# Minibinder edits against the regulator of nucleoside diphosphate kinase from *Magnetospirillum*

Target sequence: MRSDASLPPIIVSREDAERLWALCGLLWETVPKIAAFLEEELDRADTVACADLAADIVRMGSSVRFRDEATGIPAQATLVYPGQEDADRHLVSVLSPVGAALLGLRPGQSINFKLANGRMRRLTVLAVKNPPENGRVFRAA

Starting binder: NNKRLISKEKLIKKVFRLIEFLRSAKKRGYSRAEIEETAEIFRPALEWLLKKEFNEEETKEILELYKREFEELLRENN

Backbone model:
Amino acid sequence: MRSDASLPPIIVSREDAERLWALCGLLWETVPKIAAFLEEELDRADTVACADLAADIVRMGSSVRFRDEATGIPAQATLVYPGQEDADRHLVSVLSPVGAALLGLRPGQSINFKLANGRMRRLTVLAVKNPPENGRVFRAA
Amino acid sequence: NNKRLISKEKLIKKVFRLIEFLRSAKKRGYSRAEIEETAEIFRPALEWLLKKEFNEEETKEILELYKREFEELLRENN
Repeated sequence: MRSDASLPPIIVSREDAERLWALCGLLWETVPKIAAFLEEELDRADTVACADLAADIVRMGSSVRFRDEATGIPAQATLVYPGQEDADRHLVSVLSPVGAALLGLRPGQSINFKLANGRMRRLTVLAVKNPPENGRVFRAA
Repeated sequence: NNKRLISKEKLIKKVFRLIEFLRSAKKRGYSRAEIEETAEIFRPALEWLLKKEFNEEETKEILELYKREFEELLRENN
């Protein structure tokens, strides 16, 4: 079994990192495998000020076009915090396998990740759009 | 077997940790708007967890606790 240890550390804004750490702590008992993965990625991440985050890095709120390498079929996801999911609008939680895998990647980068059913998948990022001027994609309560 | 992954007592402690995060963020320079935004990020995540682990009445009770504690936080320093 090979890990995907060849991936570089992710680059994440300080605010996203702090919020995600808090949420991993909240959700640890319910989604321990994904929470542990995110904590490992955050622990080895390069944390930068939001203004210094490169425009092409997947961050919270990014709209990401990617390709499933098994099928070659493009897909789209907007990366959101847990509880903000909406399949019809392609809003994908960072605590989903796909969402956790996408965080911190750039166009041209690929990652192997494990689906909930244990199957390994590989994704390649094709394009990243920055979040709107307000920062992040949120829904009013 | 209806085994909970987290006790109500532990969940309530996590709510207070979220509130303490928000209080600490205020001291670290988050604006009021950023604190409110962060609280609204936390609320749907908390609700998702509660709906998975607790009944409707317990979910409502704990969400009201979160709301009340956050409102109290906003009143501090006013």

All structures and binding effects described here are model predictions, and none has been tested by experiment.

## The surface around target Arg19 and Ala22

The first design, Ile41Asn/Leu46Ile, is predicted to bind about as well as the starting binder, which remains the template for further edits. Both positions lie in binder helix 2. Asn41 gives up isoleucine's contact with target Arg19, keeps Tyr81 and hydrogen-bonds to Gln84, while Ile46 still meets target Leu26. The binder also shifts, so gains and losses may cancel.

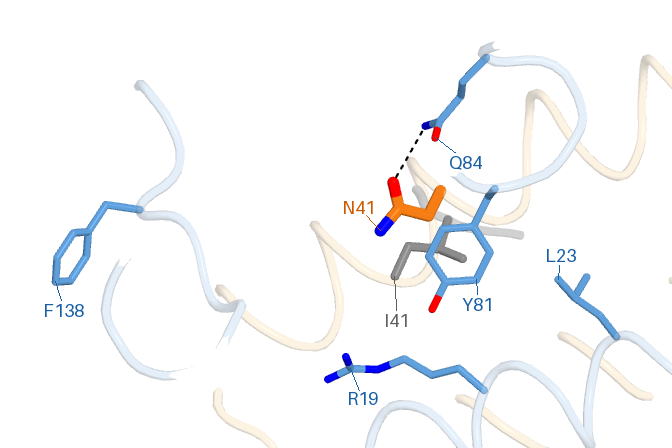
Ile41Asn near target Arg19, Tyr81 and Gln84, with the old side chain in gray, the new one in orange and target residues in blue. In every panel, a dashed line is a polar contact in that particular model; the text counts only contacts that most of the models share.

Phe42Tyr gives a large predicted loss. The helix 2 ring still rests on target Ala22 and Leu23, and now also touches Arg19 and hydrogen-bonds to its backbone. Farther along, binder Trp48 and Lys52 lose target Thr30 as other residues reach it. Accommodating the hydroxyl may disturb the helix in this template, although the contacts hardly explain so large an effect.

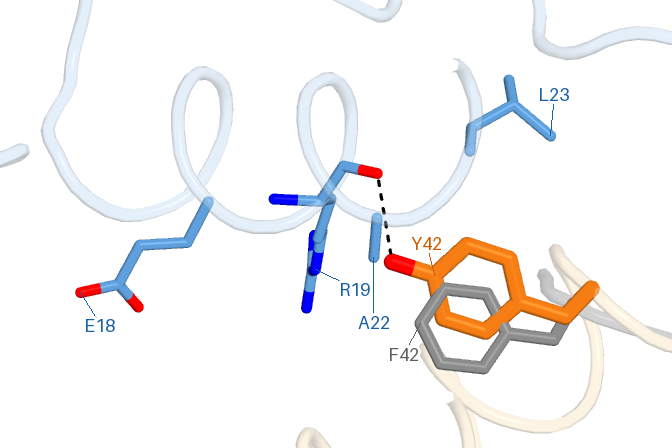
Phe42Tyr beside target Arg19, Ala22 and Leu23.

Phe21Asn is predicted to strengthen binding and becomes the template. In binder helix 1, the phenylalanine lay against target Glu18 and Ala22, whereas asparagine only grazes them. Binder Glu37 meanwhile settles against target Arg19. A small polar side chain may be easier to fit beside an acidic residue, but the gain does not come from new contacts at position 21 itself.

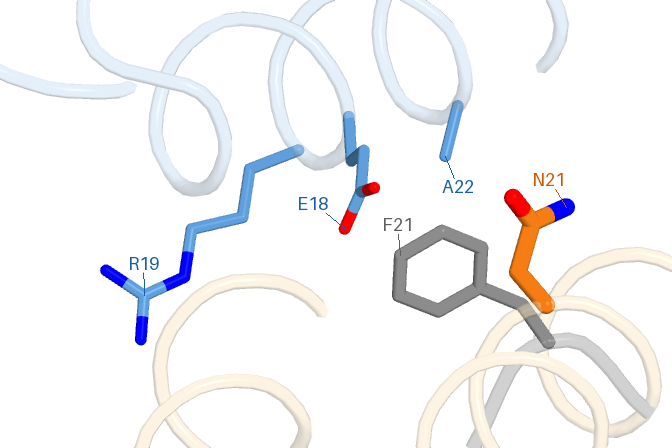
Phe21Asn beside target Glu18, Arg19 and Ala22.

## The helical faces and the binder's N-terminal loop

Lys14Met/Arg43Asp comes out far behind in the prediction, with no reliable placement of the binder. Lys14, in helix 1, had formed a salt bridge with target Glu29, hydrogen-bonded to the Gly25 backbone and leaned on Leu26. Methionine can supply neither polar interaction, which is a plausible cause. Binder Arg43 had no lasting target contact, but its charge reversal could also contribute.

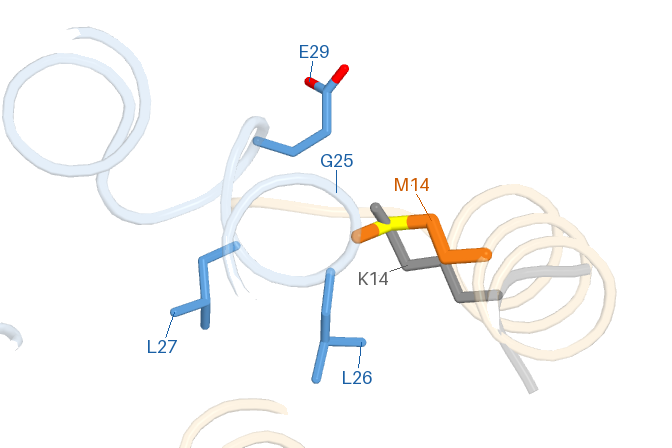
Lys14Met near target Gly25, Leu26 and Glu29.

Ser7Pro leaves predicted binding essentially unchanged and is not kept. Neither serine nor proline holds a contact with the target from this position in the binder's N-terminal loop.

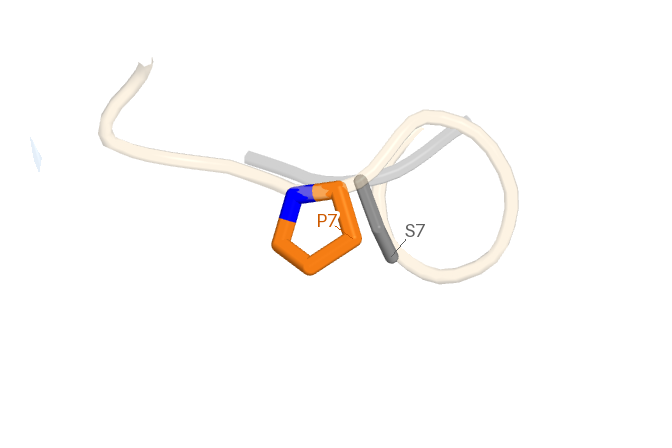
Ser7Pro, with no target residue close enough to be shown.

Asn21Lys/Ile41Gly is predicted to destabilize the complex greatly, and the binding geometry becomes uncertain. Glycine removes the side chain that bridged target Arg19 and Tyr81, and it also tends to weaken helices. The lysine replaces a residue with only marginal contact. The loss of Ile41 is the more obvious suspect, though the edits are not separated.

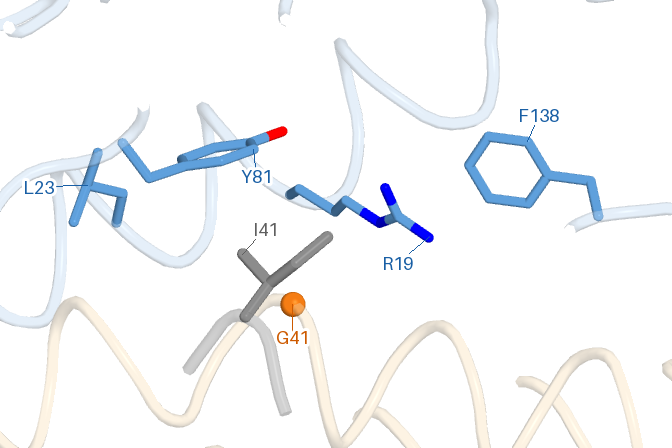
Ile41Gly near target Arg19, Leu23 and Tyr81.

Arg28Glu/Glu34Lys/Phe42Leu produces a large predicted loss. In helix 2, Lys34 turns a like-charge approach to target Glu15 into a salt bridge, but in helix 1, Glu28 forfeits the salt bridge to target Glu18. Leu42 reaches only target Ala22, whereas phenylalanine in this template also covered Arg19 and Leu23. Thinner nonpolar coverage and an acid facing an acidic patch probably outweigh the new ion pair.

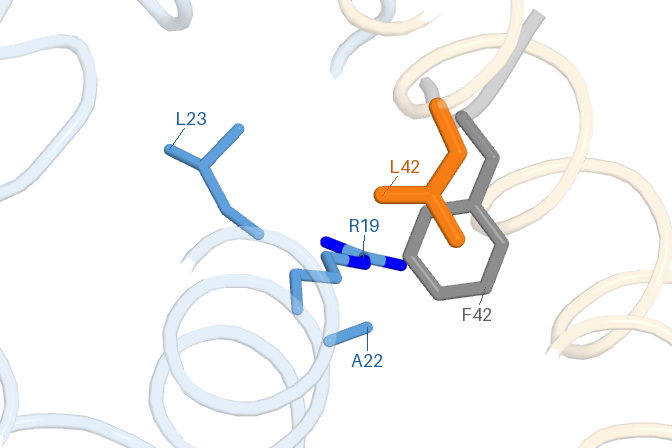
Phe42Leu beside target Arg19, Ala22 and Leu23.

Asn21His/Glu40Arg/Phe42Tyr comes out level with the template in the prediction. His21 rests against target Glu18, and Arg40 loses a faint contact with target Phe138. Tyr42 covers the same target residues as phenylalanine, this time without the backbone hydrogen bond. Given its large predicted cost earlier, tolerance of tyrosine here appears to depend on the surrounding binder sequence.

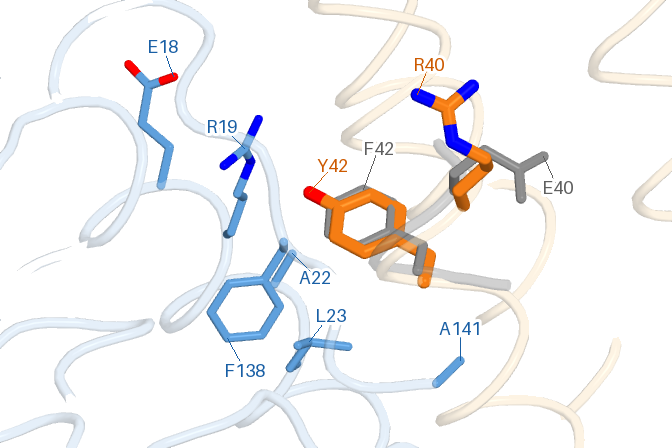
Phe42Tyr and Glu40Arg with target Arg19, Ala22, Leu23 and Phe138.

With Asn2Lys, predicted binding stays about the same, and the template stands. The added positive charge sits near the binder's N-terminus and, like the asparagine, finds no steady partner on the target.

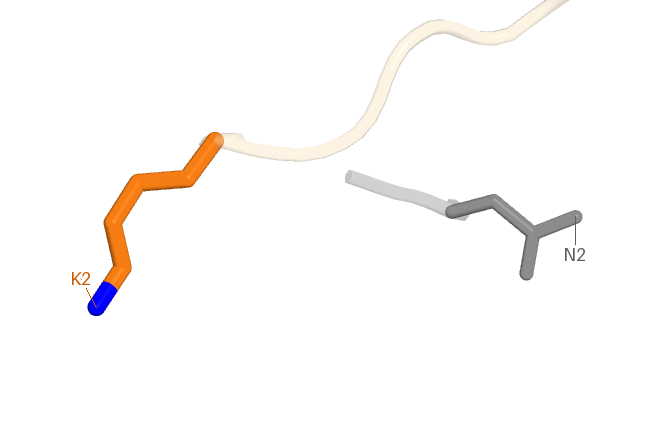
Asn2Lys, with the old binder overlaid on the new pose and no target residue near enough to be drawn.

## Helix 2 and its neighbors in helix 1

Glu40Tyr/Ile41Leu/Leu46Tyr is predicted to weaken binding sharply, leaving no well-defined arrangement of the two proteins. Binder Glu40 was peripheral, but Ile41 met target Arg19 and Tyr81, and Leu46 met target Leu26. Tyrosine may be too bulky at position 46, and leucine changes the branching at position 41. Neither explanation is isolated.

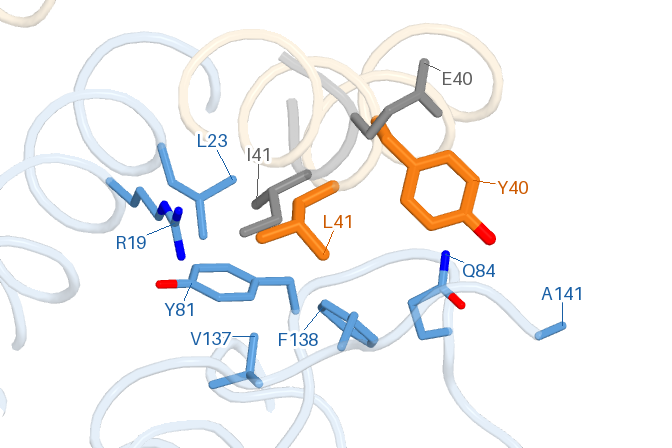
Ile41Leu and Glu40Tyr near target Arg19, Tyr81 and Phe138.

Leu18Ile/Thr38Ile/Leu46Trp falls far behind in the prediction, and the model cannot place the binder with confidence. Binder Leu18 and Leu46 had both pressed against target Leu26, and Ile38 lacks the hydroxyl with which threonine could hydrogen-bond to target Arg19. A large aromatic at position 46 again accompanies a heavy loss, which suggests limited room, though the other edits could be responsible.

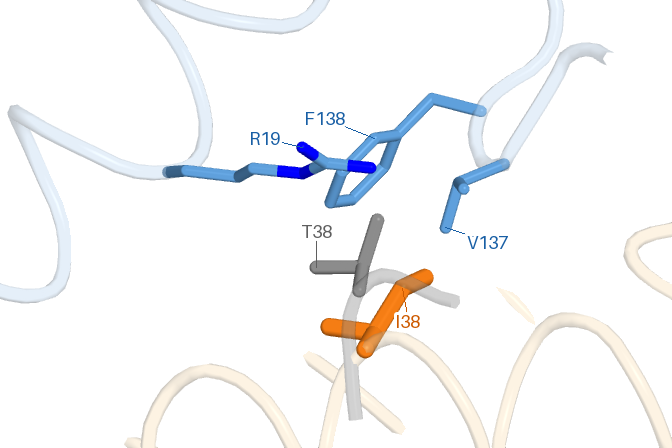
Thr38Ile beside target Arg19, Val137 and Phe138.

Asn21Tyr/Arg28Ala/Glu40Met makes no appreciable predicted difference. Ala28 drops the salt bridge to target Glu18, Tyr21 lies against that glutamate, and Met40 reaches target Ala140 and Ala141. Either the salt bridge is dispensable or the new contacts compensate. The result also shows that an aromatic ring at position 21 is not always costly.

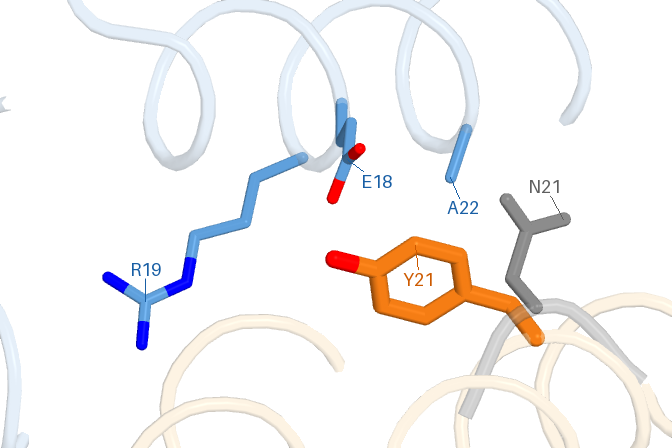
Asn21Tyr beside target Glu18, Arg19 and Ala22.

Glu34Tyr/Ile41Trp gives a predicted loss despite new contacts. Tyr34 replaces the like-charge approach to target Glu15 with packing against Glu15, Arg19 and Phe138, and binder Tyr30 and Ser31 engage the target's C-terminal tail. Trp41 keeps target Tyr81 and adds Gln84 but leaves Arg19. Contacts with a possibly mobile tail may be worth little, and the large rings may fit less well.

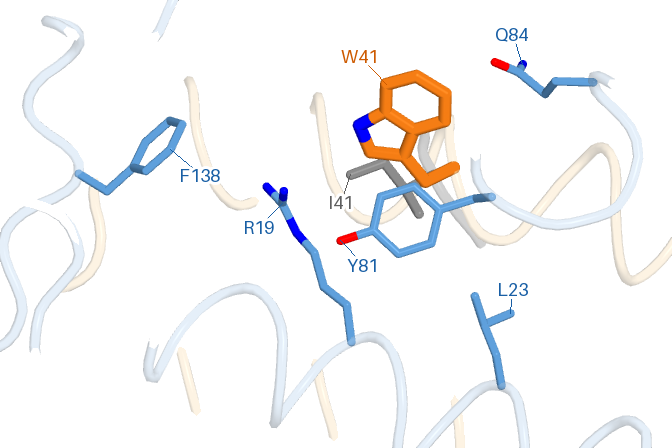
Ile41Trp near target Arg19, Tyr81 and Gln84.

Lys27Arg is neutral in the prediction and is not carried forward. It preserves the positive charge at a helix 1 position where neither side chain maintains contact with the target.

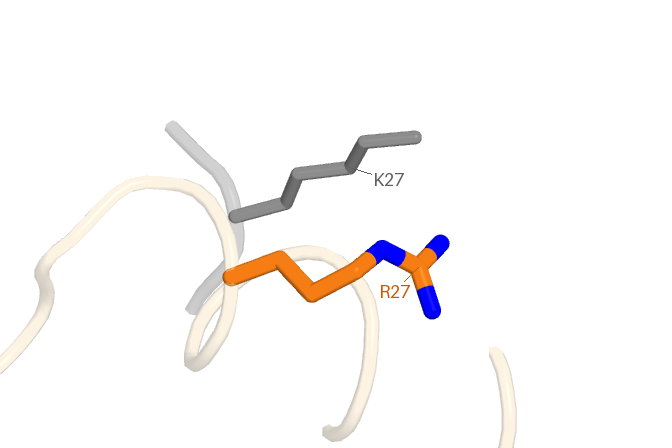
Lys27Arg, with no target residue within drawing distance.

## The interface edges at target Glu15 and Thr30

Glu40Ser/Leu49Phe is predicted to destabilize the complex substantially. Ser40 touches target Ala140 in the tail. In helix 2, Leu49 had nestled against target Leu26 and Leu27, but phenylalanine meets Thr30 instead, and binder Trp48 loses its own contact with Thr30. Because other residues at position 40 were tolerated, poor fit of the rigid ring is the likelier cause.

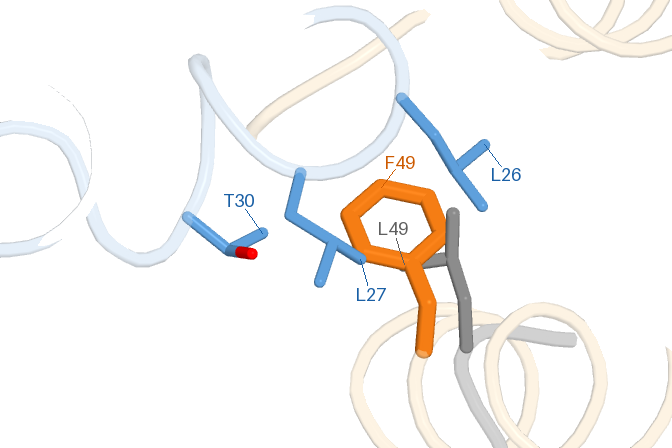
Leu49Phe beside target Leu26, Leu27 and Thr30.

Tyr30Phe/Arg43Lys/Pro44Gly comes out ahead in the prediction and becomes the template. In the loop between the binder's helices, Phe30 loses tyrosine's hydrogen bond to target Glu18 and only brushes Glu15 and Glu18. Lys43 stays clear of the target, Gly44 has less contact with target Gly83 than proline did, and binder Leu46 loses target Leu26. These contacts do not explain the gain. Removing proline from helix 2 might relax its backbone, but no design tests that edit alone.

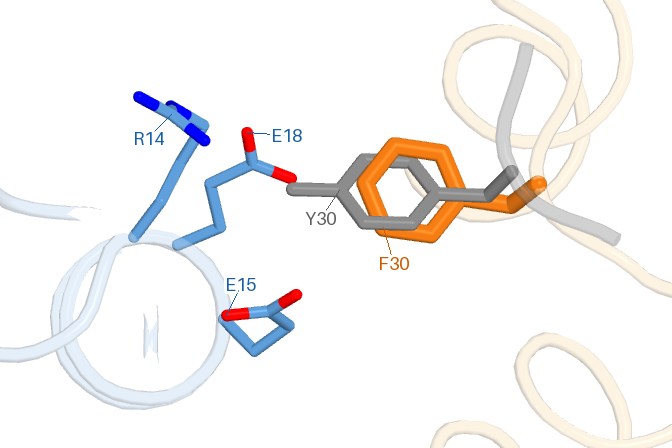
Tyr30Phe near target Arg14, Glu15 and Glu18.

Ile6Glu/Phe30Gln/Glu34Gln brings neither a clear gain nor a clear loss in predicted binding. Gln30 restores a hydrogen bond to target Glu18, and Gln34 removes the like-charge pairing with target Glu15. Against this, Glu6 gives up a slight contact with target Glu29, and binder Ala45 loses a backbone hydrogen bond to target Pro82. These changes may offset one another.

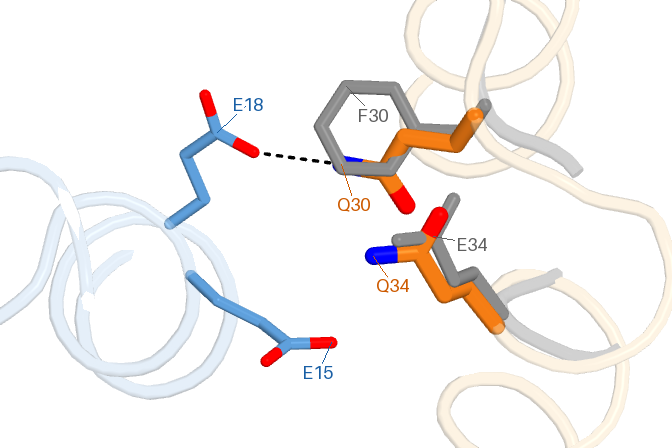
Glu34Gln and Phe30Gln near target Glu15 and Glu18.

Phe30Lys/Leu49Arg is predicted to stabilize the complex and becomes the template. Lys30 only skims target Glu18. Arg49 keeps leucine's contact with target Leu27, hydrogen-bonds to the Leu26 backbone and to Thr30, and forms a salt bridge with Glu29. Binder Leu46 regains target Leu26 and binder Glu53 hydrogen-bonds to target Thr30, although the Ala45 backbone bond is lost. Arginine's flexible stem and charged tip appear to suit this boundary between nonpolar and polar surface, but Lys30 may share the credit.

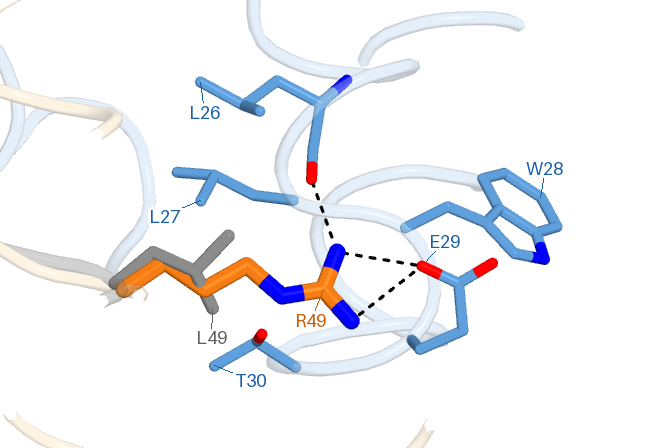
Leu49Arg beside target Leu26, Leu27, Glu29 and Thr30.

Lys14Tyr/Glu40Lys/Arg49Ala yields a large predicted loss. Tyr14 lies against target Gly25 and Leu26 without lysine's hydrogen bond or salt bridge, and Ala49 touches only target Leu26. Lys40, like the glutamate it replaces, has no persistent contact. Target Glu29 thus loses its salt bridges to the binder, which probably accounts for much of the decline.

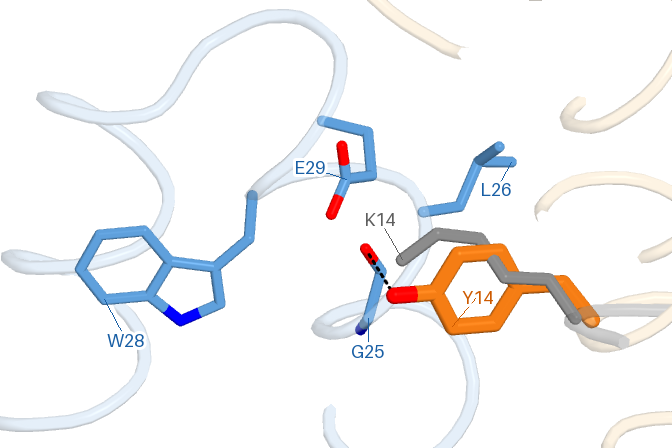
Lys14Tyr near target Gly25, Leu26 and Glu29.

## What the predictions favor

The best design carries Phe21Asn/Tyr30Lys/Arg43Lys/Pro44Gly/Leu49Arg. It comes out far ahead of the starting binder in the prediction, with a confidently modelled interface.

Best binder: NNKRLISKEKLIKKVFRLIENLRSAKKRGKSRAEIEETAEIFKGALEWRLKKEFNEEETKEILELYKREFEELLRENN

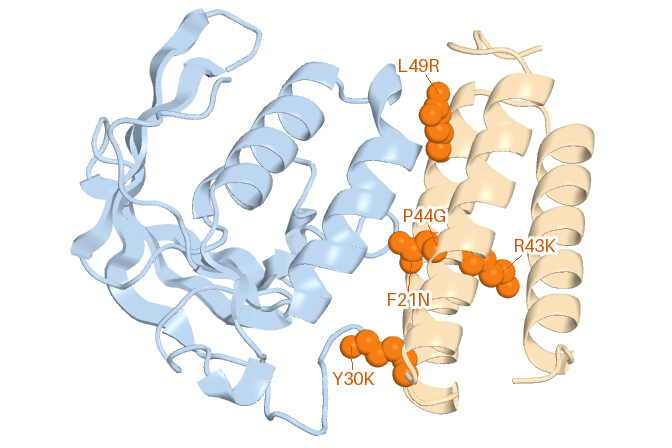
The whole complex, with the target in pale blue, the binder in pale orange and side chains that differ from the start as orange spheres.

The predictions favor a closely fitted nonpolar center. Binder Phe42 covers target Ala22 and Leu23, binder Leu18 and Leu46 flank target Leu26, and binder Ile41 spans target Arg19 and Tyr81. Binder Ala45 meets target Pro82, and binder Trp48 covers target Leu27, Thr30, Pro82 and Gly83, although neither binder residue was varied.

Around this center, they favor complementary polar groups. Long, positively charged side chains at binder positions 14 and 49 pair with target Glu29 and hydrogen-bond to the nearby backbone. Binder Glu37 and Thr38 offer an acid and a hydroxyl to target Arg19. Binder Arg28 pairs with target Glu18, though it may be replaceable. Small, polar Asn21 is the only edit with a predicted gain on its own, while binder positions 2, 7 and 27 tolerate the changes tried.

The predictions argue against removing the charge at position 14, placing large aromatics at 41, 46 or 49, and shrinking residue 41 to glycine or residue 42 to leucine, although all these warnings rest on combined edits. Tyrosine at 42 is a risk that depends on context. Added contacts, particularly with the target's tail, do not by themselves bring a predicted gain.